A histidine near the start of a helix, just beyond a short cysteine-bearing loop, is the landmark of this site on protein-N(pi)-phosphohistidine--D-fructose phosphotransferase, a component of bacterial fructose uptake. The binder is a nanobody of 118 residues. Every structure and outcome described here is a computed prediction, and none rests on a binding measurement.

The target sequence, which may be one domain of the protein: MKIVGVAACITGVAHTYMAQEAIEQECKKRGYDVKVETQGGMGIENELSEDEIAEADVVILAIAIGIEGVERFEDKEDAGLVISLNPAEVVRDPAAIIDRAEKLAS

The starting nanobody: QVQLQESGGGLVQAGGSLRLSCAASGTISSKDAMGWYRQAPGKEREFVATILPRGSTYYADSVKGRFTISRDNAKNTVYLQMNSLKPEDTAVYYCAVEQFLDPFETYWGQGTQVTVSS

Numbering runs sequentially along each chain and follows no antibody scheme. That histidine is target His15, and the nanobody's CDR3 gathers around it. CDR2 lies along the same helix at target Tyr17, Met18 and Glu21, while framework residues Tyr37 and Phe47 meet target Val13. Each trial makes one or more swaps in the best nanobody so far, called the parent sequence, and is judged against it.

Trial 1 combines Pro53Ile in CDR2 with Glu98Met and Leu101Ile in CDR3, and underperforms in silico by a wide margin. In the parent sequence, Glu98 lies against target Gly12, Ala14 and His15 and hydrogen-bonds to the Ala14 backbone, a bond methionine is poorly equipped to make. Pro53 rests on target Met18, and Leu101 only grazes target Arg92. The variant has no reliable pose, so the lost acid is just one suspect.

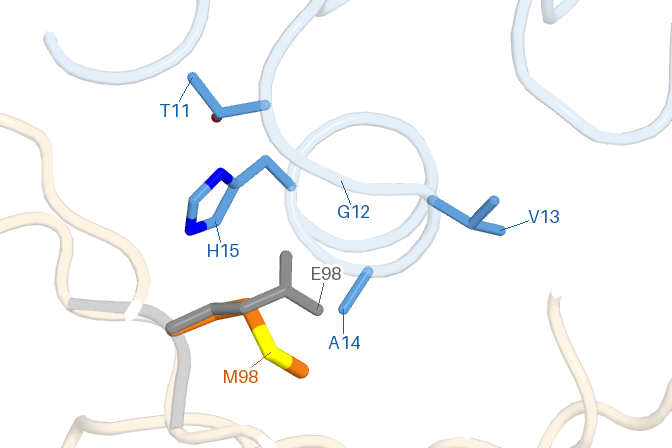
Glu98Met beside target Gly12, Ala14 and His15, with the old side chain gray, the new one orange and the target's residues blue. Throughout, dashed lines are the polar contacts of just the one model drawn; a bond that most other predictions lack is treated as absent in the text.

Trial 2, with Thr50Ser, Leu52Ile and Tyr58Val in CDR2, underperforms. The original residues cover one face of the target helix: Thr50 on Ala14, Leu52 on Ala14, Tyr17 and Met18, and Tyr58 on Tyr17. Shorter or differently branched side chains may cover it less well, though no dependable pose emerges to show this.

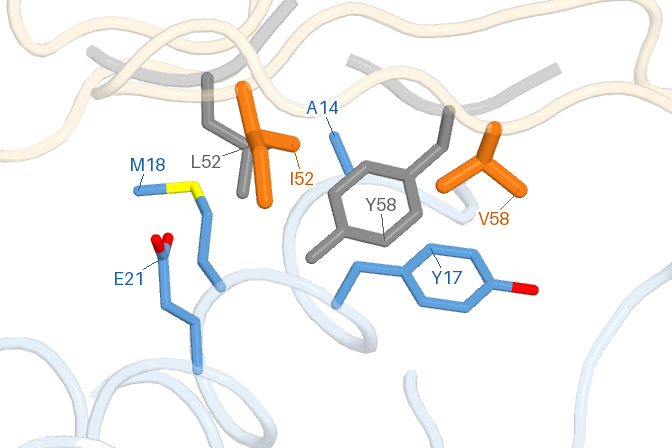
Leu52Ile and Tyr58Val near target Ala14, Tyr17, Met18 and Glu21.

Leu52Phe, Tyr59Phe and Phe100Met make up trial 3, which also underperforms. Leu52 and Phe100 both touch target Met18, with Phe100 reaching target Val91 too, while Tyr59 skims target Met42. The new side chains are all hydrophobic, so shape may matter more than greasiness, but the variant's placement is uncertain.

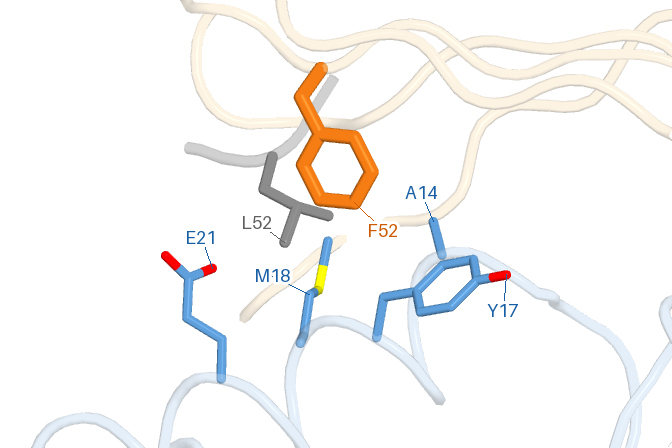
Leu52Phe among target Ala14, Tyr17, Met18 and Glu21.

Trial 4 tests Thr106Leu in CDR3 alone, and it performs on a par with the parent sequence. Threonine brushes target Thr11, Gly12 and His15, whereas the longer leucine settles against Thr11 and Gly12. Binder Glu98 and Pro103 gain contact with target His15, and Phe100 leaves target Met18. The extra packing brings no net predicted gain, and the swap is set aside.

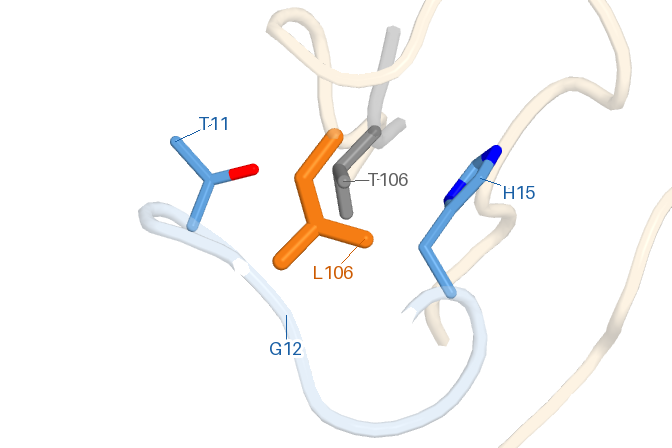
Thr106Leu next to target Thr11, Gly12 and His15.

In trial 5, Pro53Trp outperforms the parent sequence in silico. Proline leans on target Met18, yet tryptophan makes no lasting target contact. Instead, binder Leu52 now reaches target Glu21, and Tyr58 hydrogen-bonds to it. The benefit seems indirect, perhaps a resettling of CDR2 once the rigid proline is gone. Trp53 joins the parent sequence.

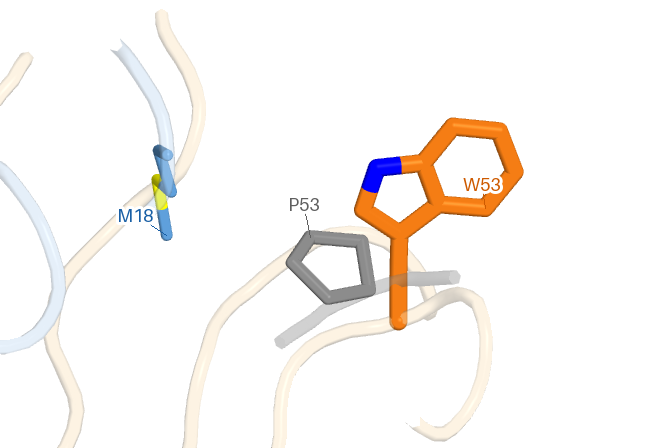
Pro53Trp and target Met18.

Trial 6 brings together Tyr58Val, Tyr59Trp and Phe104Ile, and underperforms heavily. The ring of Phe104 spans target His15, Pro87, Ala88 and Val91, a largely nonpolar patch that isoleucine would probably fill less fully. Valine cannot repeat Tyr58's bond to target Glu21, and tryptophan adds bulk near target Met42. Without a credible pose, these possibilities cannot be separated.

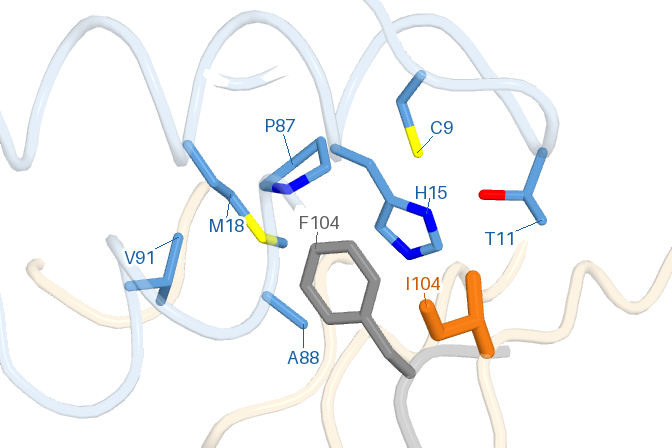
Phe104Ile amid target Cys9, His15, Pro87, Ala88 and Val91.

Trial 7 alters CDR3 with Gln99Ile, Phe104Asn and Glu105Tyr, and the result underperforms. Ile99 keeps the hydrogen bond to target His15, which comes from the binder's backbone. The small, polar Asn104 abandons the phenylalanine's patch and merely grazes target Thr11, and Tyr105 finds no steady partner. Binder Glu98 also loses a bond to the target His15 backbone. New contacts from Pro103 apparently fail to compensate.

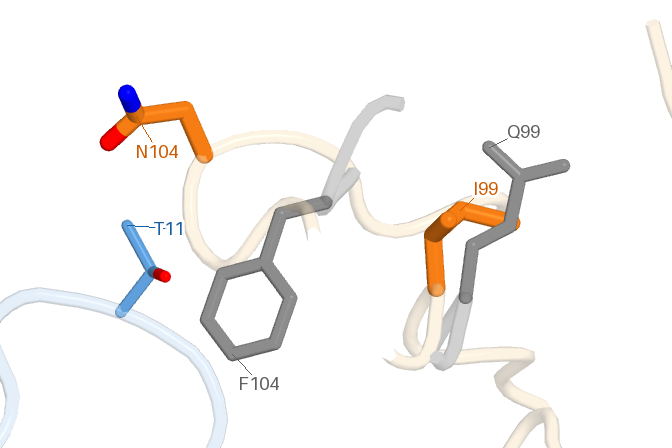
Phe104Asn and Gln99Ile with target Thr11, the old binder laid onto the new pose.

With Arg54Lys, Gln99Ile and Phe104Leu, trial 8 underperforms as well. Ile99 again preserves the backbone bond, but Leu104 retains only target His15 from the ring's patch. In CDR2, lysine barely reaches target Gln25, to which arginine is hydrogen-bonded, and Leu52 loses target Ala14, Tyr17 and Glu21. Both loops seem to loosen, despite some added framework contact.

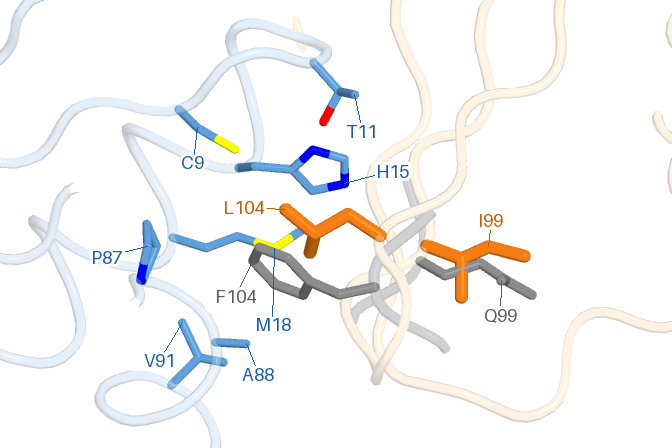
Phe104Leu and Gln99Ile near target His15, Met18, Pro87, Ala88 and Val91.

Trial 9 introduces Tyr58Ser, Glu98Lys and Asp102Pro, and underperforms severely. Glu98 bonds to the backbone of target Ala14 and His15, where the exposed amide groups of a helix's first turn should favor an acid over lysine. Proline gives up Asp102's salt bridge with target Arg92, and serine removes the ring lying on target Tyr17. Any of these could matter, and the model offers no trustworthy pose.

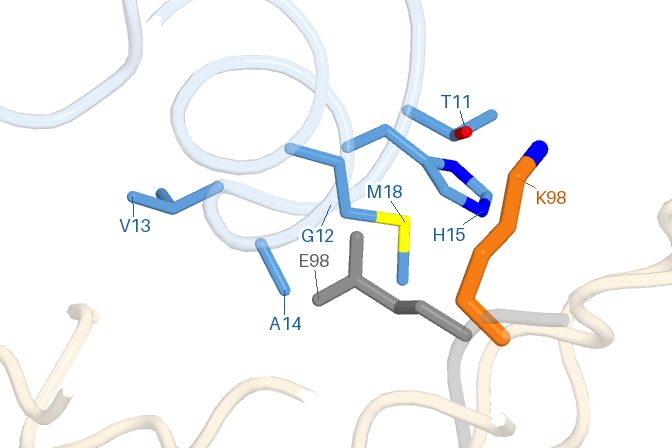
Glu98Lys by target Gly12, Val13, Ala14 and His15, the variant laid onto the earlier design's pose.

Tyr58His, alone in trial 10, matches the parent sequence. Histidine still lies against target Tyr17, which binder Thr50 now touches too, but it gives up tyrosine's packing and hydrogen bond with target Glu21. That bond therefore looks dispensable, and a smaller ring appears sufficient. The parent sequence stays as it is.

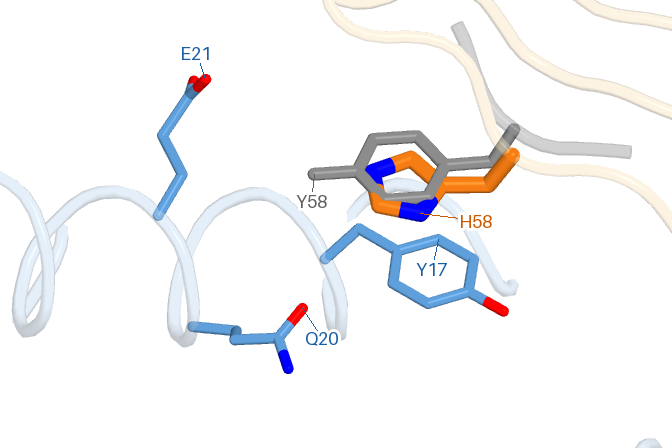
Tyr58His beside target Tyr17, Gln20 and Glu21.

Trial 11 joins Tyr58His to Lys31Arg in CDR1 and Leu101His in CDR3, and comes out level. His58 behaves as before, and arginine, like lysine, hardly touches target Met18. His101 loses leucine's packing on target Val91 and Arg92 at no evident cost, suggesting that this contact is secondary. None of the swaps is kept.

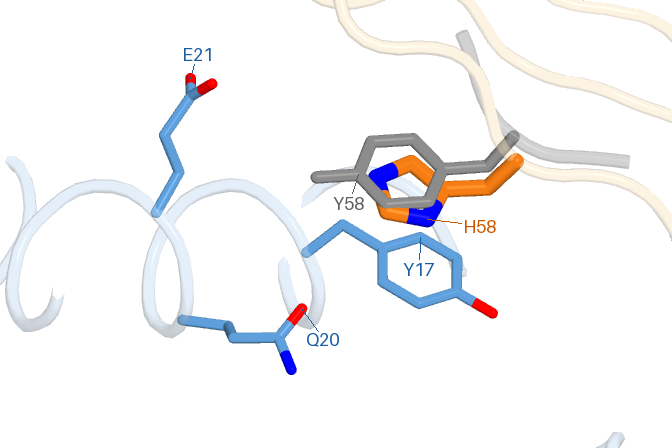
Tyr58His with target Tyr17, Gln20 and Glu21.

Trial 12, carrying Tyr58Ile, Tyr59Arg and Glu105Ser, underperforms by a large margin. Tyr59 and Glu105 have only glancing contact with target Met42 and His15, respectively, so the clearest loss is the ring against target Tyr17. That reading is tentative, since the pose is unresolved and the other swaps could disturb the nanobody's own loops.

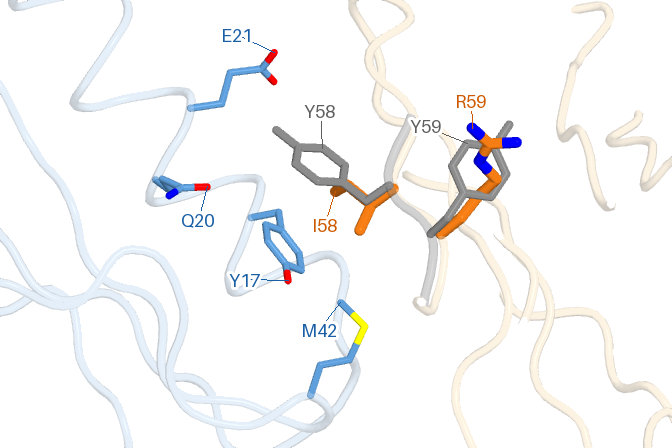
Tyr58Ile and Tyr59Arg near target Tyr17, Glu21 and Met42.

Ser56Arg, Tyr58His and Thr106Leu come together in trial 13, which outperforms the parent sequence. Where serine hydrogen-bonds to target Glu21, the long, positive arginine forms salt bridges with both Glu21 and Glu24, although it also nears the like-charged target Lys28. His58 rests on target Tyr17 and Leu106 on target Thr11, while binder Arg54 lets go of target Gln25. The swaps at 58 and 106 made little difference singly, so charge pairing is the likeliest explanation, but Arg56 is not tested alone. All three are carried forward.

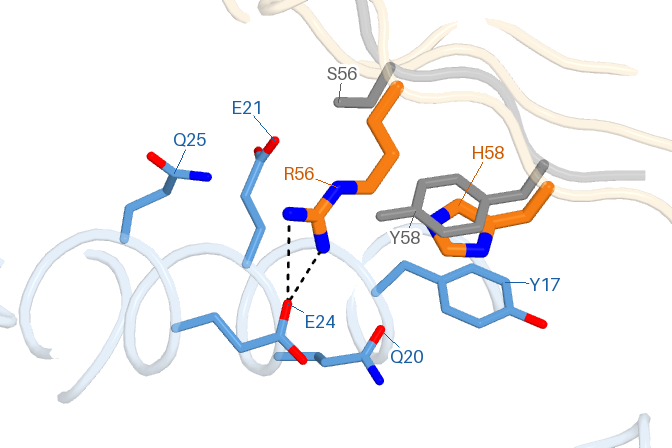
Ser56Arg and Tyr58His along target Tyr17, Glu21, Glu24 and Gln25.

Trial 14 applies Asp32Ala in CDR1 with Phe100Leu and Pro103Gly in CDR3, and it outperforms in silico. Phe100 packs only on target Val91, whereas leucine nestles against Ala88, Val91 and Arg92. Neither Ala32 nor Gly103 holds a steady target contact, though glycine may let CDR3 relax. The backbones of binder Asp102 and Glu105 gain hydrogen bonds to target Arg92 and His15, respectively, as Glu98 and Gln99 lose bonds to His15. The credit belongs to the set, which enters the parent sequence.

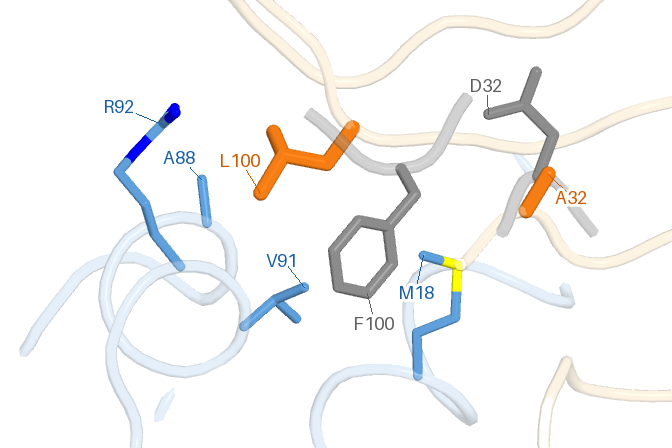
Phe100Leu and Asp32Ala with target Met18, Ala88, Val91 and Arg92.

Trial 15 makes the swaps Lys31Ser, Leu52Phe and His58Val, and underperforms markedly. Position 31 remains marginal, and Val58 still touches target Tyr17. Phe52 trades target Glu21 for Ala14, while binder Thr50 loses target Ala14 and Tyr17, and Arg54 loses target Glu21. The bulkier ring may be crowding its CDR2 neighbors off the helix.

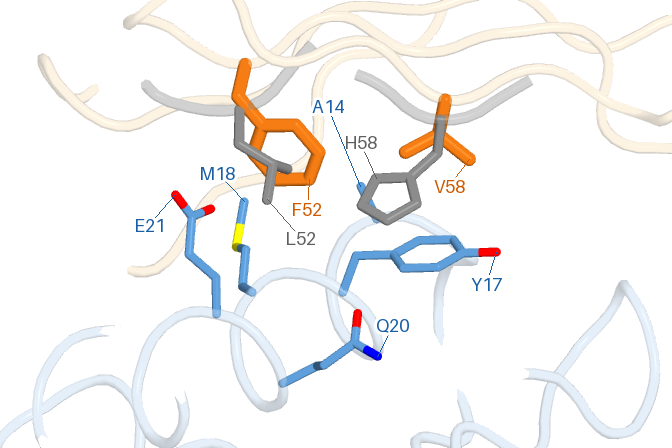
Leu52Phe and His58Val against target Ala14, Tyr17, Met18 and Glu21.

In trial 16, Gln99Asp, Asp102Tyr and Leu106Asn underperform by a long way. Asp99, through its backbone, and Asn106 both gain hydrogen bonds to target His15. However, Tyr102 loses the backbone bond to target Arg92, Leu100 leaves that same arginine, Glu98 stops packing on target His15, and Phe104 slips off target Pro87. The new polar contacts seem to come at the price of CDR3's overall fit.

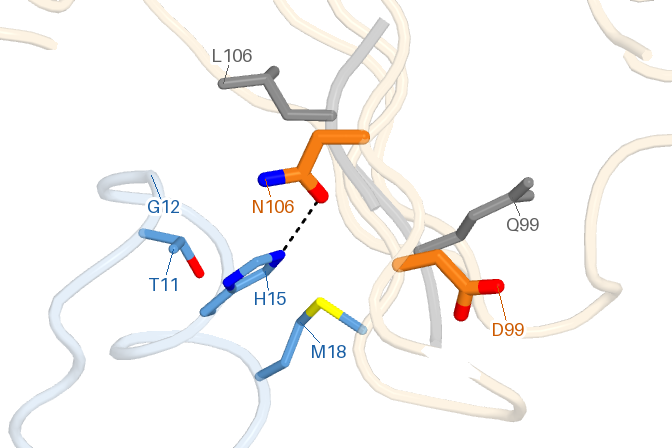
Leu106Asn and Gln99Asp around target Thr11, Gly12, His15 and Met18.

Leu52His, Glu98Ala and Phe104Pro form trial 17, which underperforms sharply. Alanine cannot make Glu98's bonds to the backbone of target Val13 and Ala14. Proline lacks Phe104's reach from target Cys9 to Val91, and histidine puts a polar ring where leucine meets target Tyr17 and Met18. With so much changed and no convincing pose, no single cause stands out.

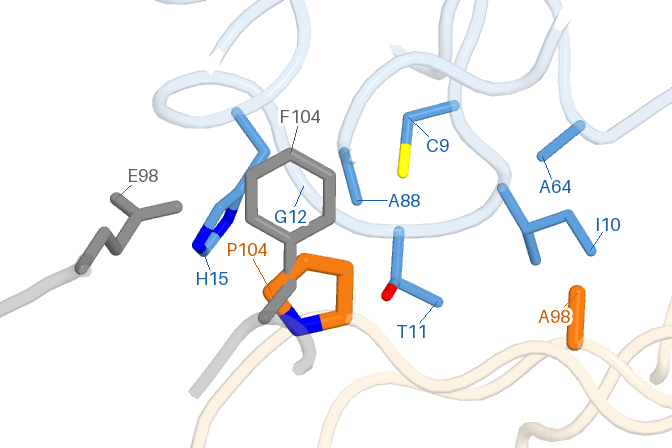
Phe104Pro and Glu98Ala near target Cys9, Thr11, Gly12, His15 and Ala88.

Trial 18 groups Leu52Phe, Trp53Val and His58Tyr, and greatly underperforms. Tyr58 keeps contact with target Tyr17, and Val53 makes no steady contact where tryptophan grazes target Glu21. Phe52 again exchanges target Glu21 for Ala14, as Thr50 leaves target Tyr17 and Arg54 leaves target Glu21 and Gln25. The echo of trial 15 points toward Phe52, although losing Trp53 may contribute.

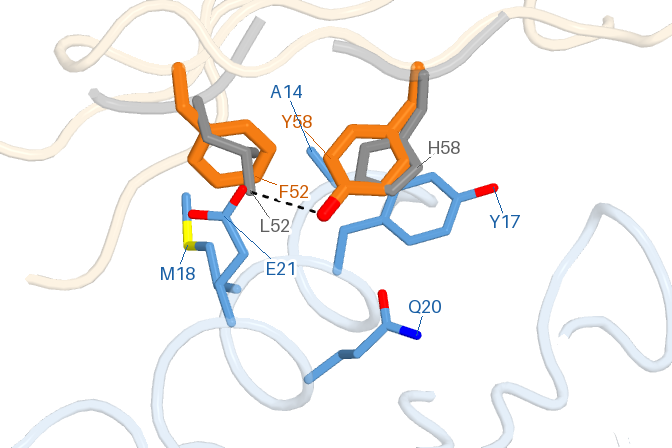
Leu52Phe and His58Tyr by target Ala14, Tyr17, Met18 and Glu21.

Asp102Glu, the sole swap in trial 19, ties with the parent sequence. Either acid hydrogen-bonds to target Arg92 through the binder's backbone, so a longer side chain plausibly adds little. Asp102 is retained.

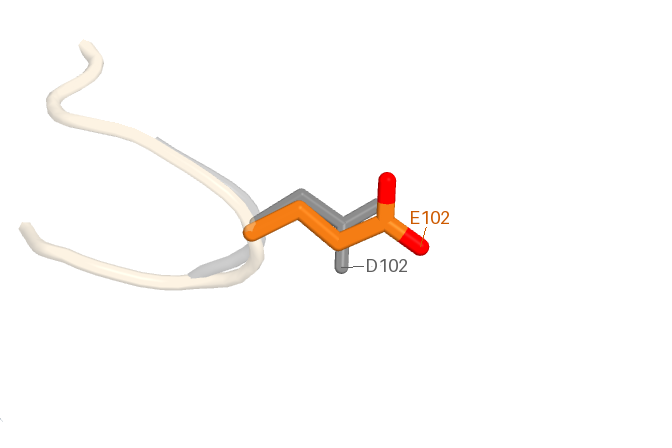
Asp102Glu, with no target residue close enough to be drawn.

The best design overall is the one from trial 14, carrying Asp32Ala, Pro53Trp, Ser56Arg, Tyr58His, Phe100Leu, Pro103Gly and Thr106Leu. It far outperforms the starting nanobody in silico, and its interface is predicted with confidence.

Its sequence: QVQLQESGGGLVQAGGSLRLSCAASGTISSKAAMGWYRQAPGKEREFVATILWRGRTHYADSVKGRFTISRDNAKNTVYLQMNSLKPEDTAVYYCAVEQLLDGFELYWGQGTQVTVSS

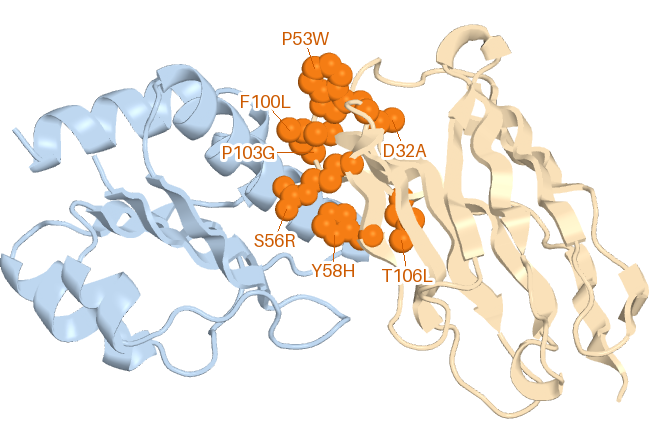
The whole final complex, with the target pale blue, the binder pale orange and the side chains that differ from the start as orange spheres.

The predictions favor a binder that holds both the start of the target's His15 helix and its exposed face. In CDR3, that means an acid at 98 for the backbone of target Val13 and Ala14, and phenylalanine at 104 across target Cys9, His15, Pro87, Ala88 and Val91. Leucine at 100 suits target Ala88, Val91 and Arg92, with glycine at 103 and either acid at 102 nearby. In CDR2, the favored pattern is Thr50 and Leu52 against the target helix, tryptophan at 53 in an apparently indirect role, arginines at 54 and 56 toward target Glu21, Glu24 and Gln25, and histidine or tyrosine at 58 on target Tyr17. Framework Tyr37 and Phe47 complete the surface at target Val13.

The predictions disfavor designs that replace Glu98, shrink Phe104, reshape or enlarge Leu52, or remove the ring at 58. Those swaps always come in combination with others, so each warning is an inference from a recurring pattern. Added contacts alone are also a poor guide, since they can leave the predicted outcome unchanged or accompany a worse one when neighboring residues lose their hold.